A protein surface that scatters charged side chains among small nonpolar patches poses a double problem: a binder has to cover the nonpolar parts while leaving the polar groups with partners or with water. The regulatory protein RecX, from an unclassified member of the Queuovirinae, offered such a site, made mostly of helices with short stretches of loop. The binder was a nanobody of 112 residues. All structures and binding outcomes described here were computed rather than measured.

Target sequence, possibly a single domain: MFKTSRDSILYFANQPAGYIAVRKFLKEDVQSALDKMERQGFIKKEYENLSEICYKATRHGKAEFITLQIKRRLALGWDVSKLEAELSLLSTDRIK

Starting nanobody: EVQLVESGGGLVQAGGSLRLSCVASGITISSSYMAWYRQPPGNERDWVATIYKRFAFYADSVKGRFTVSRDNAKNTLYLQMNSLEPEDTATYYCWDKDNDIWGQGTLVTVSS

Here is the predicted structure of the unmutated complex.
């Protein structure tokens, strides 16, 4: 399903539980992806303890995830109106 | 051969305005996911604003002061920066997500 650590991180960070990085098993490539995505403003640490770090999508990360879904659905010729409505809601208070 | 070139940076006093440009070549930006980032001196690169089709998104720190837009005829992305503060001092970069391409950056210095 997921081709890269980035895709997996983005998907889970957009879920209610967030993306959970378990320190004991954290691979270097996953750590690099987390650092890059945090700097890009897609995810943010929700909490951190000795065993794990939880990341959740920022508003920018939610928008990014929706645009990826729109791209995939358009490639299949499927309707994207609900996803565009969600994207509009994320941007509404800033358009003015 | 995708290329992004920023311009419009300079020295401005607090409360002033600047308009940054990012000219794209090798891609058509009209439906691209593009963003502005900034890197303050000695700090990491921070997200500023994103534009995708007719939608725009802003970091909380610039909400209401900055506006991202594009001119499809000129294949150019803009960042209008108003009510500038010394904390806005940074090198500003444009980014094209689909190609993961950055421009060279343009320096904005806001003096008090």
């Amino acid at each position: 399903m997921f081709k890269t650590s980035r895709d997996s991180i983005l998907y889970f960070a957009n879920q209610p539980a967030g993306y959970i990085a378990v320190r004991k098993f954290l691979k270097e490539d996953v750590q690099s992806a987390l650092d890059k995505m945090e700097r890009q403003g897609f995810i943010k640490k929700e909490y951190e303890n000795l065993s794990e770090i939880c990341y959740k999508a920022t508003r920018h990360g939610k928008a990014e995830f929706i645009t990826l879904q729109i791209k995939r659905r358009l490639a299949l010729g499927w309707d994207v109106s609900k996803l565009e409505a969600e994207l509009s809601l994320l941007s509404t208070d800033r358009i003015k | 051969e995708v290329q992004l070139v920023e311009s419009g940076g300079g020295l401005v006093q607090a409360g002033g305005s600047l308009r940054l440009s990012c000219v794209a070549s090798g891609i058509t930006i009209s439906s691209s996911y593009m963003a502005w980032y900034r890197q303050p001196p000695g700090n990491e690169r921070d997200w500023v604003a994103t534009i995708y089709k007719r939608f725009a998104f802003y970091a909380d720190s610039v909400k209401g002061r900055f506006t991202v837009s594009r001119d499809n005829a000129k294949n150019t992305l803009y960042l209008q920066m108003n009510s500038l503060e010394p904390e806005d001092t940074a090198t500003y970069y444009c980014w094209d997500k689909d190609n993961d391409i950055w421009g060279q950056g343009t320096l904005v210095t806001v003096s008090s």

Residues are numbered sequentially along each chain, not by an antibody scheme, and a "position" always belongs to the binder. In the starting model, the binder's Y33 (CDR1), W47 (framework) and T50 (CDR2) gathered around target H60. The rest of CDR2 reached the target helix bearing E84 and L87, while CDR3 met target F42, K36, E64 and K71. Each variant was built on the best design so far and compared with it.

The first variant changed Y to H at position 33. The tyrosine had hydrogen-bonded to target H60 and lain against H60, E64 and T67. With histidine there, predicted binding weakened. The new ring touched and hydrogen-bonded to target T67 alone. The binder's K97 picked up target F42 and H60, but this apparently did not make up for the surface that the smaller ring left uncovered.

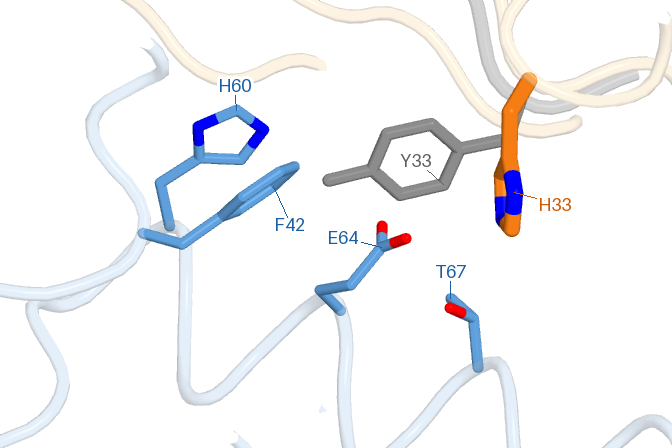
Y to H at position 33 near target F42, H60, E64 and T67, with the old side chain gray, the new one orange and target residues blue, as in all close-ups. The close-ups each come from a single predicted structure, whose polar contacts are dashed; the text goes by what most predictions agree on, which may be fewer bonds.

The next variant paired Y to W at position 58 with K to P at position 97. Y58 had no lasting contact, whereas K97 formed a salt bridge with target E64. Taken together, the changes appeared to disfavor binding strongly in the prediction. No reliable bound arrangement emerged. Proline removes the charge and constrains the backbone, but the bulkier tryptophan could also have been responsible.

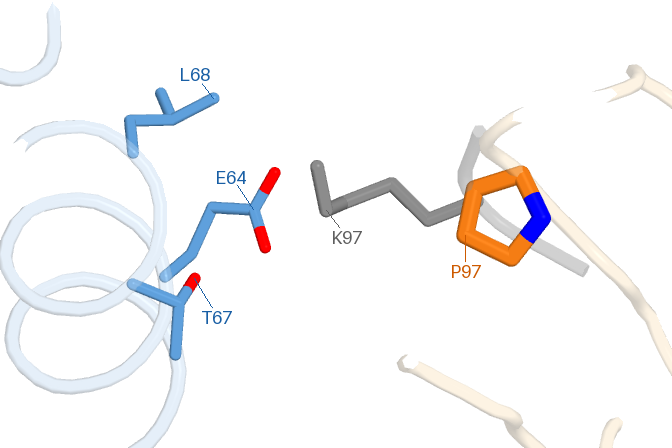
K to P at position 97, near target E64, T67 and L68.

The binder was then changed by F to R at position 55 and F to L at position 57. F55 had rested on target E84, L87 and S88, and F57 on A63, L87, L90 and S91. What followed for predicted binding was severe impairment. The complex could not be modelled with confidence, plausibly because both rings covering target L87 had gone at once.

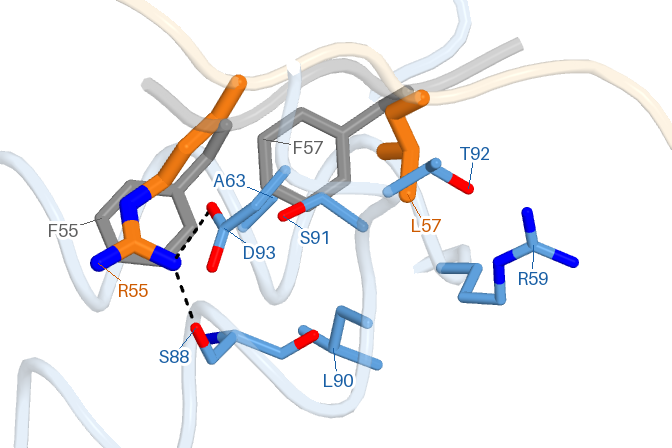
F to R at position 55 and F to L at position 57, near target A63, S88, L90 and S91.

F to L at position 57 was also combined with T to I at position 50, where threonine had hydrogen-bonded to target H60. With this pair, computed binding weakened greatly. Again no dependable complex was found. Isoleucine has no hydroxyl and leucine lacks the flat face of a ring, so either could have contributed.

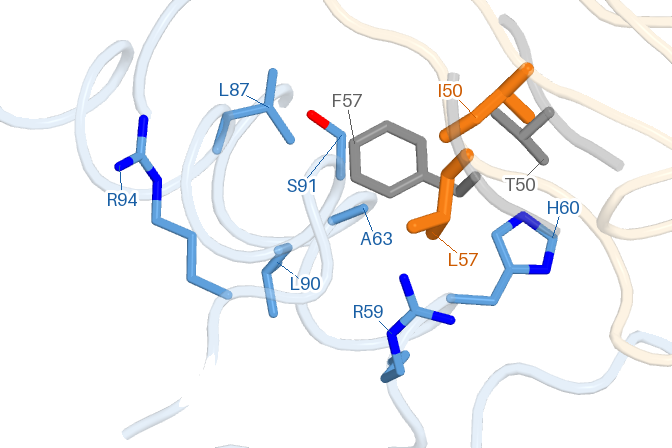
F to L at position 57 and T to I at position 50, near target H60, A63, L87 and L90.

Another variant changed K to N at position 53, where lysine had formed a salt bridge with target E84. Taken on its own, the change appeared roughly neutral for predicted binding, and it was not kept. Asparagine only grazed target E84 and I95. The bridge was probably dispensable because the binder's R54 could pair with the same glutamate.

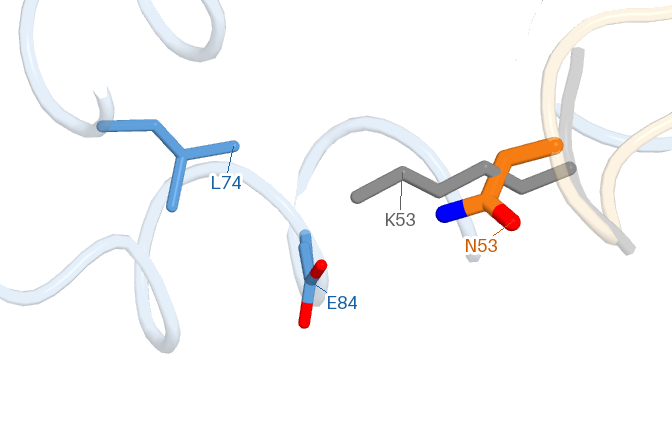
K to N at position 53, near target L74 and E84.

The binder was next changed by T to N at position 50, the hydrogen-bonding partner of target H60. The predicted result was a large impairment. The model settled on no convincing arrangement. Asparagine can form hydrogen bonds too, so the site seemed to require threonine's particular size and geometry as well as its polarity.

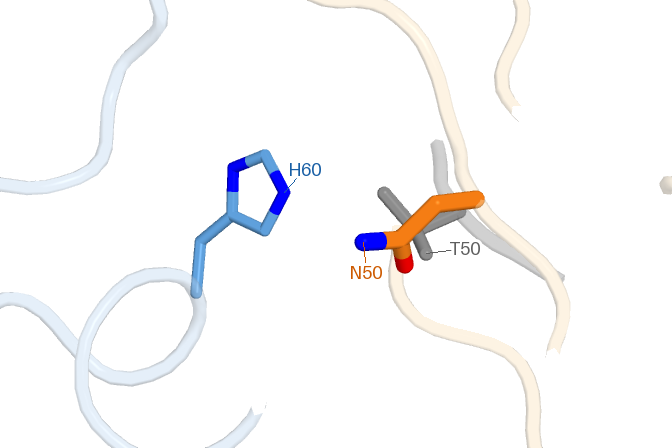
T to N at position 50, beside target H60.

A to K at position 56 came with Y to S at position 58. The alanine had just brushed target S91, and the tyrosine had no stable partner. With both changes, predicted binding improved, and this became the best design so far. K56 lay against target D93 and made hydrogen bonds involving backbone atoms with S91 and T92, as S58 did with target R59 and T92. The pair may have let CDR2 settle closer to the target's loop, though neither change could be credited alone.

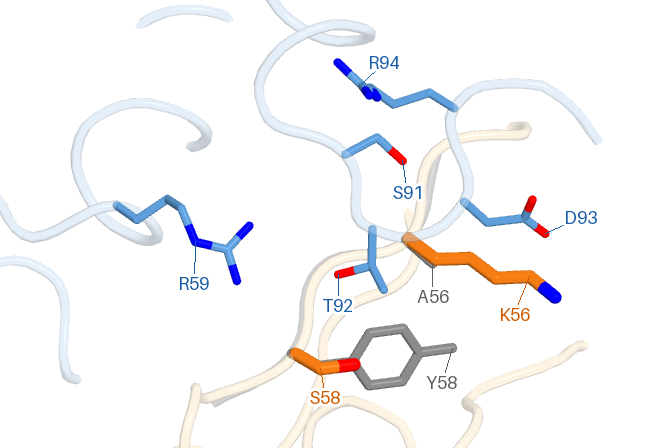
A to K at position 56 and Y to S at position 58, near target R59, S91, T92 and D93.

On this new background, a variant changed Y to L at position 52 and F to R at position 57. In the starting model, Y52 had covered target T67 and L87, next to F57 on its largely nonpolar patch. Taken as a pair, the changes appeared to disfavor modelled binding heavily. No trustworthy complex resulted. A charged arginine would be expected to suit the target's alanine and leucines poorly, and the loss of the tyrosine ring may have added to the cost.

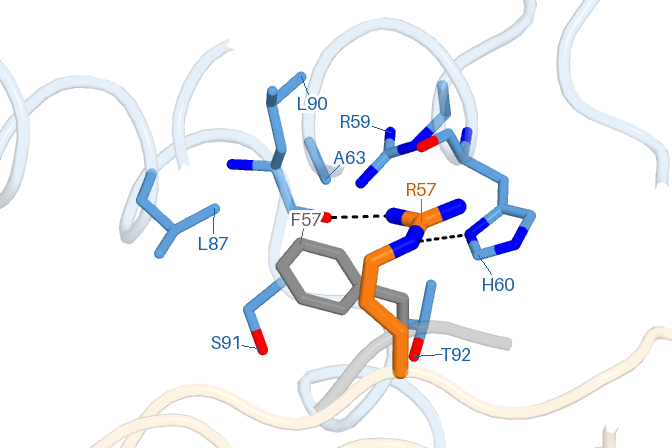
F to R at position 57, near target R59, A63, L87 and L90.

The binder was then changed by K to L at position 53 and K to T at position 56. K53 by now only skimmed target L74 and E84, while K56 lay along the loop from S91 to D93. What followed for predicted binding was enhancement, and both changes were carried forward. L53 had no persistent contact. T56 kept the backbone bonds and added a hydrogen bond to target D93, a possible source of the gain, although its effect was not separated from that of L53.

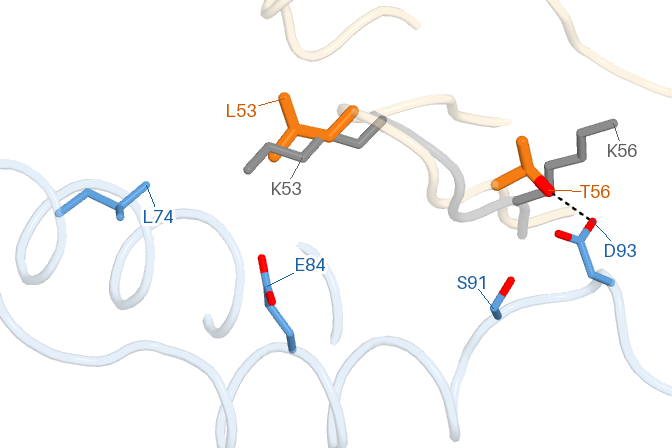
K to T at position 56 and K to L at position 53, near target L74, E84, S91 and D93.

Y to L at position 33 was tried with T to I at position 56. Y33 had touched target F42, E64 and T67 and bonded to H60, and T56 had bonded to the S91 to D93 loop. With these changes, predicted binding weakened sharply. L33 reached only target T67, while I56 exchanged its bonds with S91 and D93 for contact with I95. The bridge from binder D100 to target K36 also disappeared. The shrunken contact at position 33 echoed the histidine result, but both changes may have mattered.

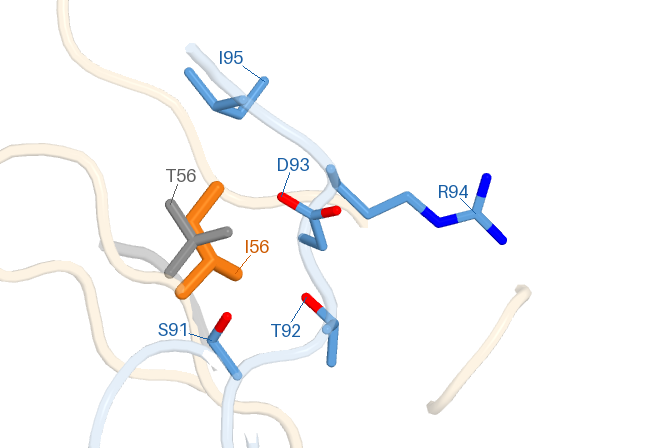
T to I at position 56, near target S91, T92, D93 and I95.

A further variant changed S to G at position 58 and W to Y at position 95. S58 had engaged target R59 and T92, and W95 had lain on Q40 and F42. Taken together, the changes appeared to carry a large penalty in computed binding. G58 kept its bond to R59, but both it and binder K63 lost target T92. Y95 hydrogen-bonded to target Q40 without covering F42. Close packing had thus been lost in separate places, and either loss could have been costly.

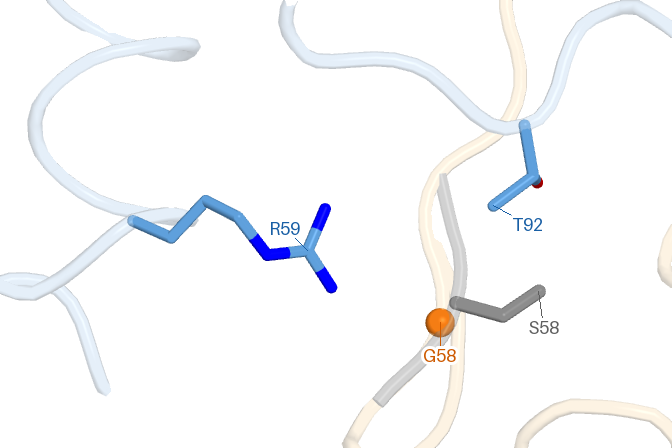
S to G at position 58, near target R59 and T92.

The binder was changed by F to L at position 55 and K to D at position 97. F55 had covered target E84, L87 and S88, and K97 had paired with E64 while lying near the like-charged R6. The predicted consequence was severe impairment. D97 formed salt bridges with target R6 and K71 but now faced the negative E64, and L55 shifted from E84 toward S91. The bridges from binder R54 to target E84 and from binder D60 to target R59 were lost. New ion pairs evidently did not guarantee a better interface.

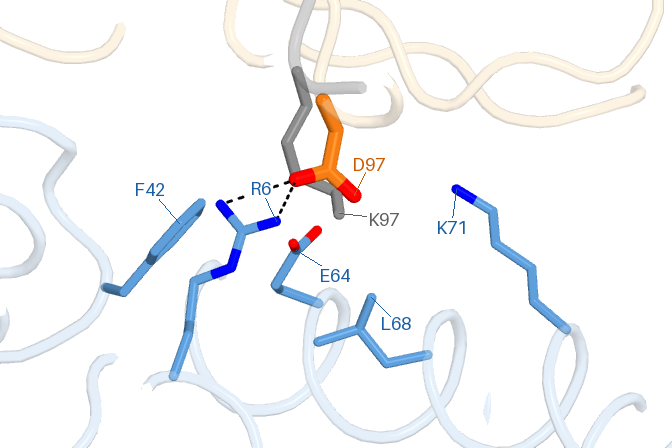
K to D at position 97, near target R6, E64 and K71.

F to L at position 55, the ring over target E84, L87 and S88, was then tested alone. With leucine there, predicted binding weakened greatly. L55 touched only target L87, and the bonds from binder R54 to target E84 and from binder S58 to target R59 were lost. The ring probably braced its neighbors as well as covering the helix. This change could therefore have sufficed to explain the preceding result, leaving the effect of D97 unresolved.

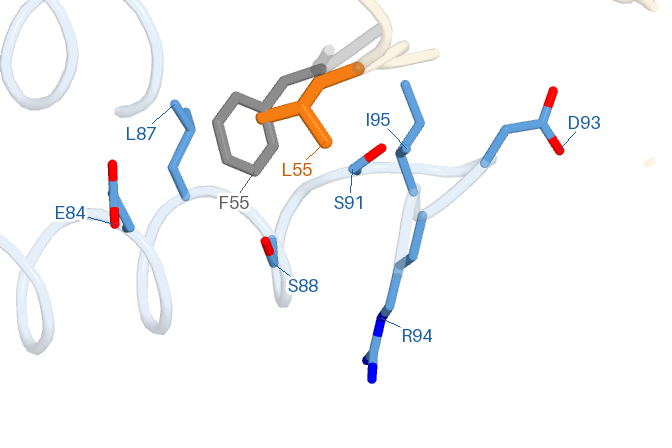
F to L at position 55, near target E84, L87 and S88.

Y to Q at position 52 accompanied S to T at position 58. Y52 had rested on target T67, and S58 had fitted against R59 and T92. Taken jointly, the changes appeared to disfavor predicted binding strongly. The binder could not be placed with confidence, so no contacts were available to show whether the missing ring or the added methyl group mattered more.

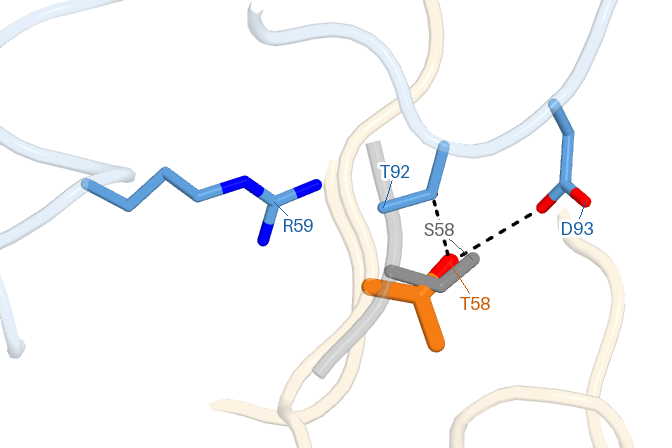
S to T at position 58, near target R59, T92 and D93.

The binder was next changed by T to V at position 56 and K to N at position 97. T56 had hydrogen-bonded to target D93, and K97 had bridged to E64. What followed in the model was a large impairment of binding. Valine, shaped like threonine but without its hydroxyl, kept only the backbone bonds, and N97 made a neutral hydrogen bond to target E64. The bridge from binder D60 to target R59 also vanished. Weaker pairing with the target's charged groups was a likely cause, though it could not be assigned to either change.

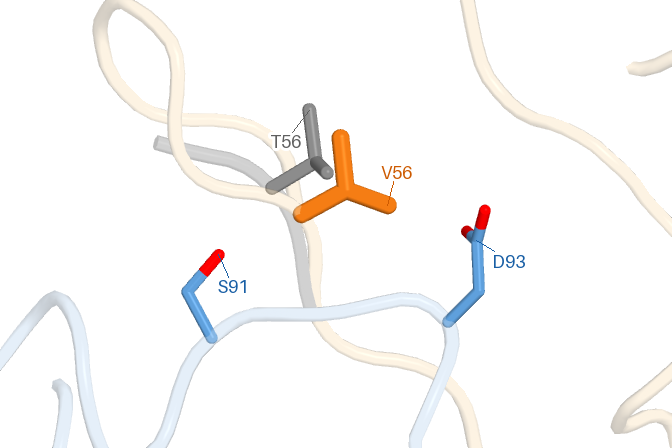
T to V at position 56, near target S91 and D93.

Another variant changed F to Y at position 57, where the ring had sat among target A63, L87, L90 and S91. Taken on its own, the added hydroxyl appeared to disfavor computed binding markedly. Y57 kept the other contacts but lost target L90. The patch probably offered neither room nor a partner for a polar tip.

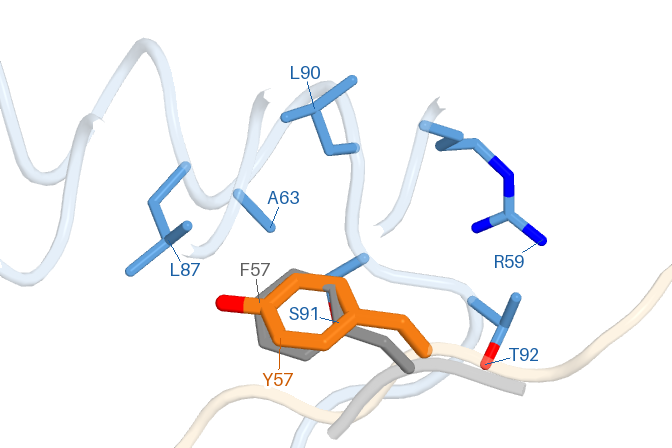
F to Y at position 57, near target A63, L87, L90 and S91.

The binder was changed by F to H at position 55 and F to P at position 57, the rings that shared target L87. The predicted effect on binding was severe impairment. No credible complex was obtained. Histidine is smaller and more polar than phenylalanine, and proline has little reach, so neither was likely to cover the same surface.

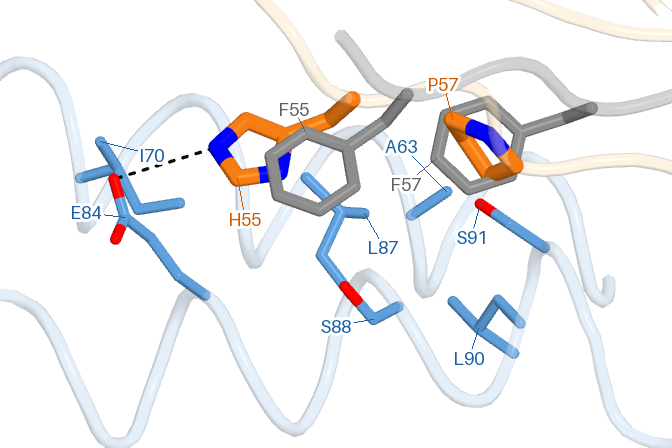
F to P at position 57 and F to H at position 55, near target A63, E84, L87 and L90.

The following variant changed Y to W at position 33. The tyrosine had lain against target F42, E64 and T67 and hydrogen-bonded to H60. With tryptophan, predicted binding improved, and this became the best design so far. W33 gave up the hydrogen bond but spread across target F42, H60, A63, E64 and T67, while binder Y52 gained contact with target K71. Together with the histidine and leucine variants, this suggested that broad coverage mattered more here than a hydrogen bond.

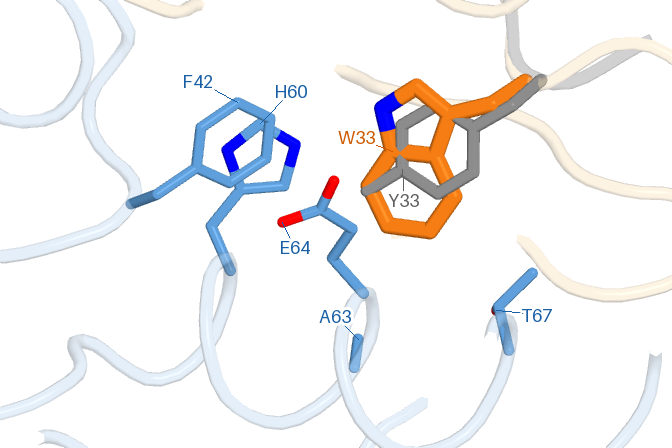
Y to W at position 33, near target F42, H60, A63, E64 and T67.

R to G at position 54 was combined with T to G at position 56. R54 had bridged to target E84, and T56 by this stage held S91 and T92 through backbone bonds only. Taken together, the changes appeared to disfavor predicted binding. The glycines added backbone hydrogen bonds to target I95 and D93, but the salt bridge was gone. That loss, or the greater flexibility of the loop, may have outweighed the new bonds.

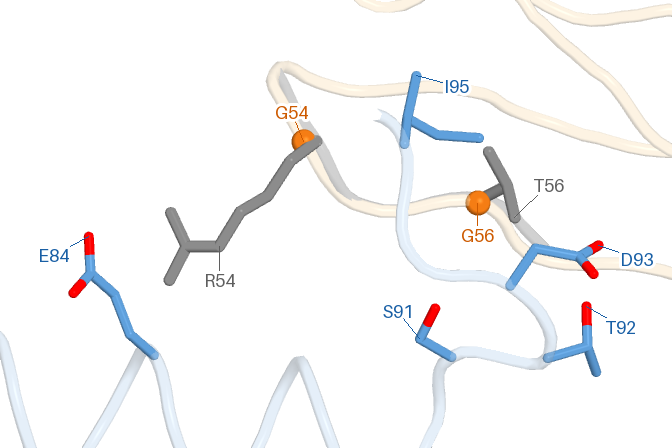
T to G at position 56 and R to G at position 54, near target E84, T92, D93 and I95.

The best design overall was therefore the variant that introduced W33. It differed from the start by Y to W at position 33, K to L at position 53, A to T at position 56 and Y to S at position 58. Its predicted binding was far better than that of the starting nanobody, and its interface was modelled with confidence.

Final nanobody: EVQLVESGGGLVQAGGSLRLSCVASGITISSSWMAWYRQPPGNERDWVATIYLRFTFSADSVKGRFTVSRDNAKNTLYLQMNSLEPEDTATYYCWDKDNDIWGQGTLVTVSS

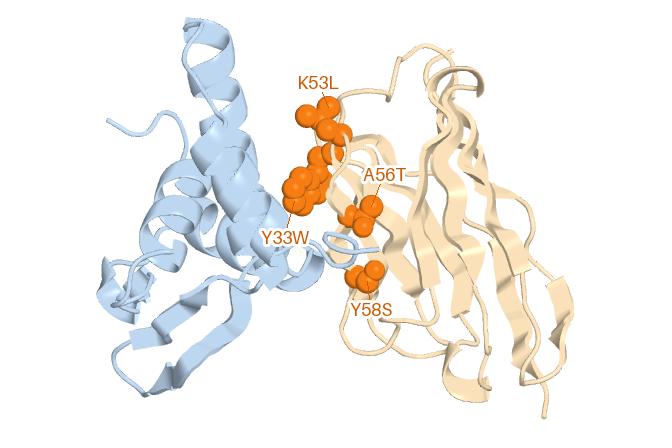
The final complex, with the target pale blue, the binder pale orange and the side chains that differ from the start shown as orange spheres.

For this target, the predictions favored an aromatic core with closely fitted polar groups around it. The clearest preferences came from single changes: a broad tryptophan at position 33 over target F42 and the helix from H60 to T67, phenylalanines at positions 55 and 57 around target L87, and threonine at position 50 to meet target H60. Position 53 was tolerant.

Paired changes gave less certain support for small hydroxyl-bearing residues beside the target's S91 to D93 loop, namely threonine at position 56 and serine at position 58. They also pointed to keeping the binder's Y52 and W95 rings, and its positive R54 and K97 opposite target E84 and E64. The binder's Y37, W47, D60, K63, D98 and D100 contributed contacts but were never varied. The predictions argued against shrinking the core rings, adding a polar group at position 57, replacing T50 merely with another polar residue, and giving up close packing for a new hydrogen bond.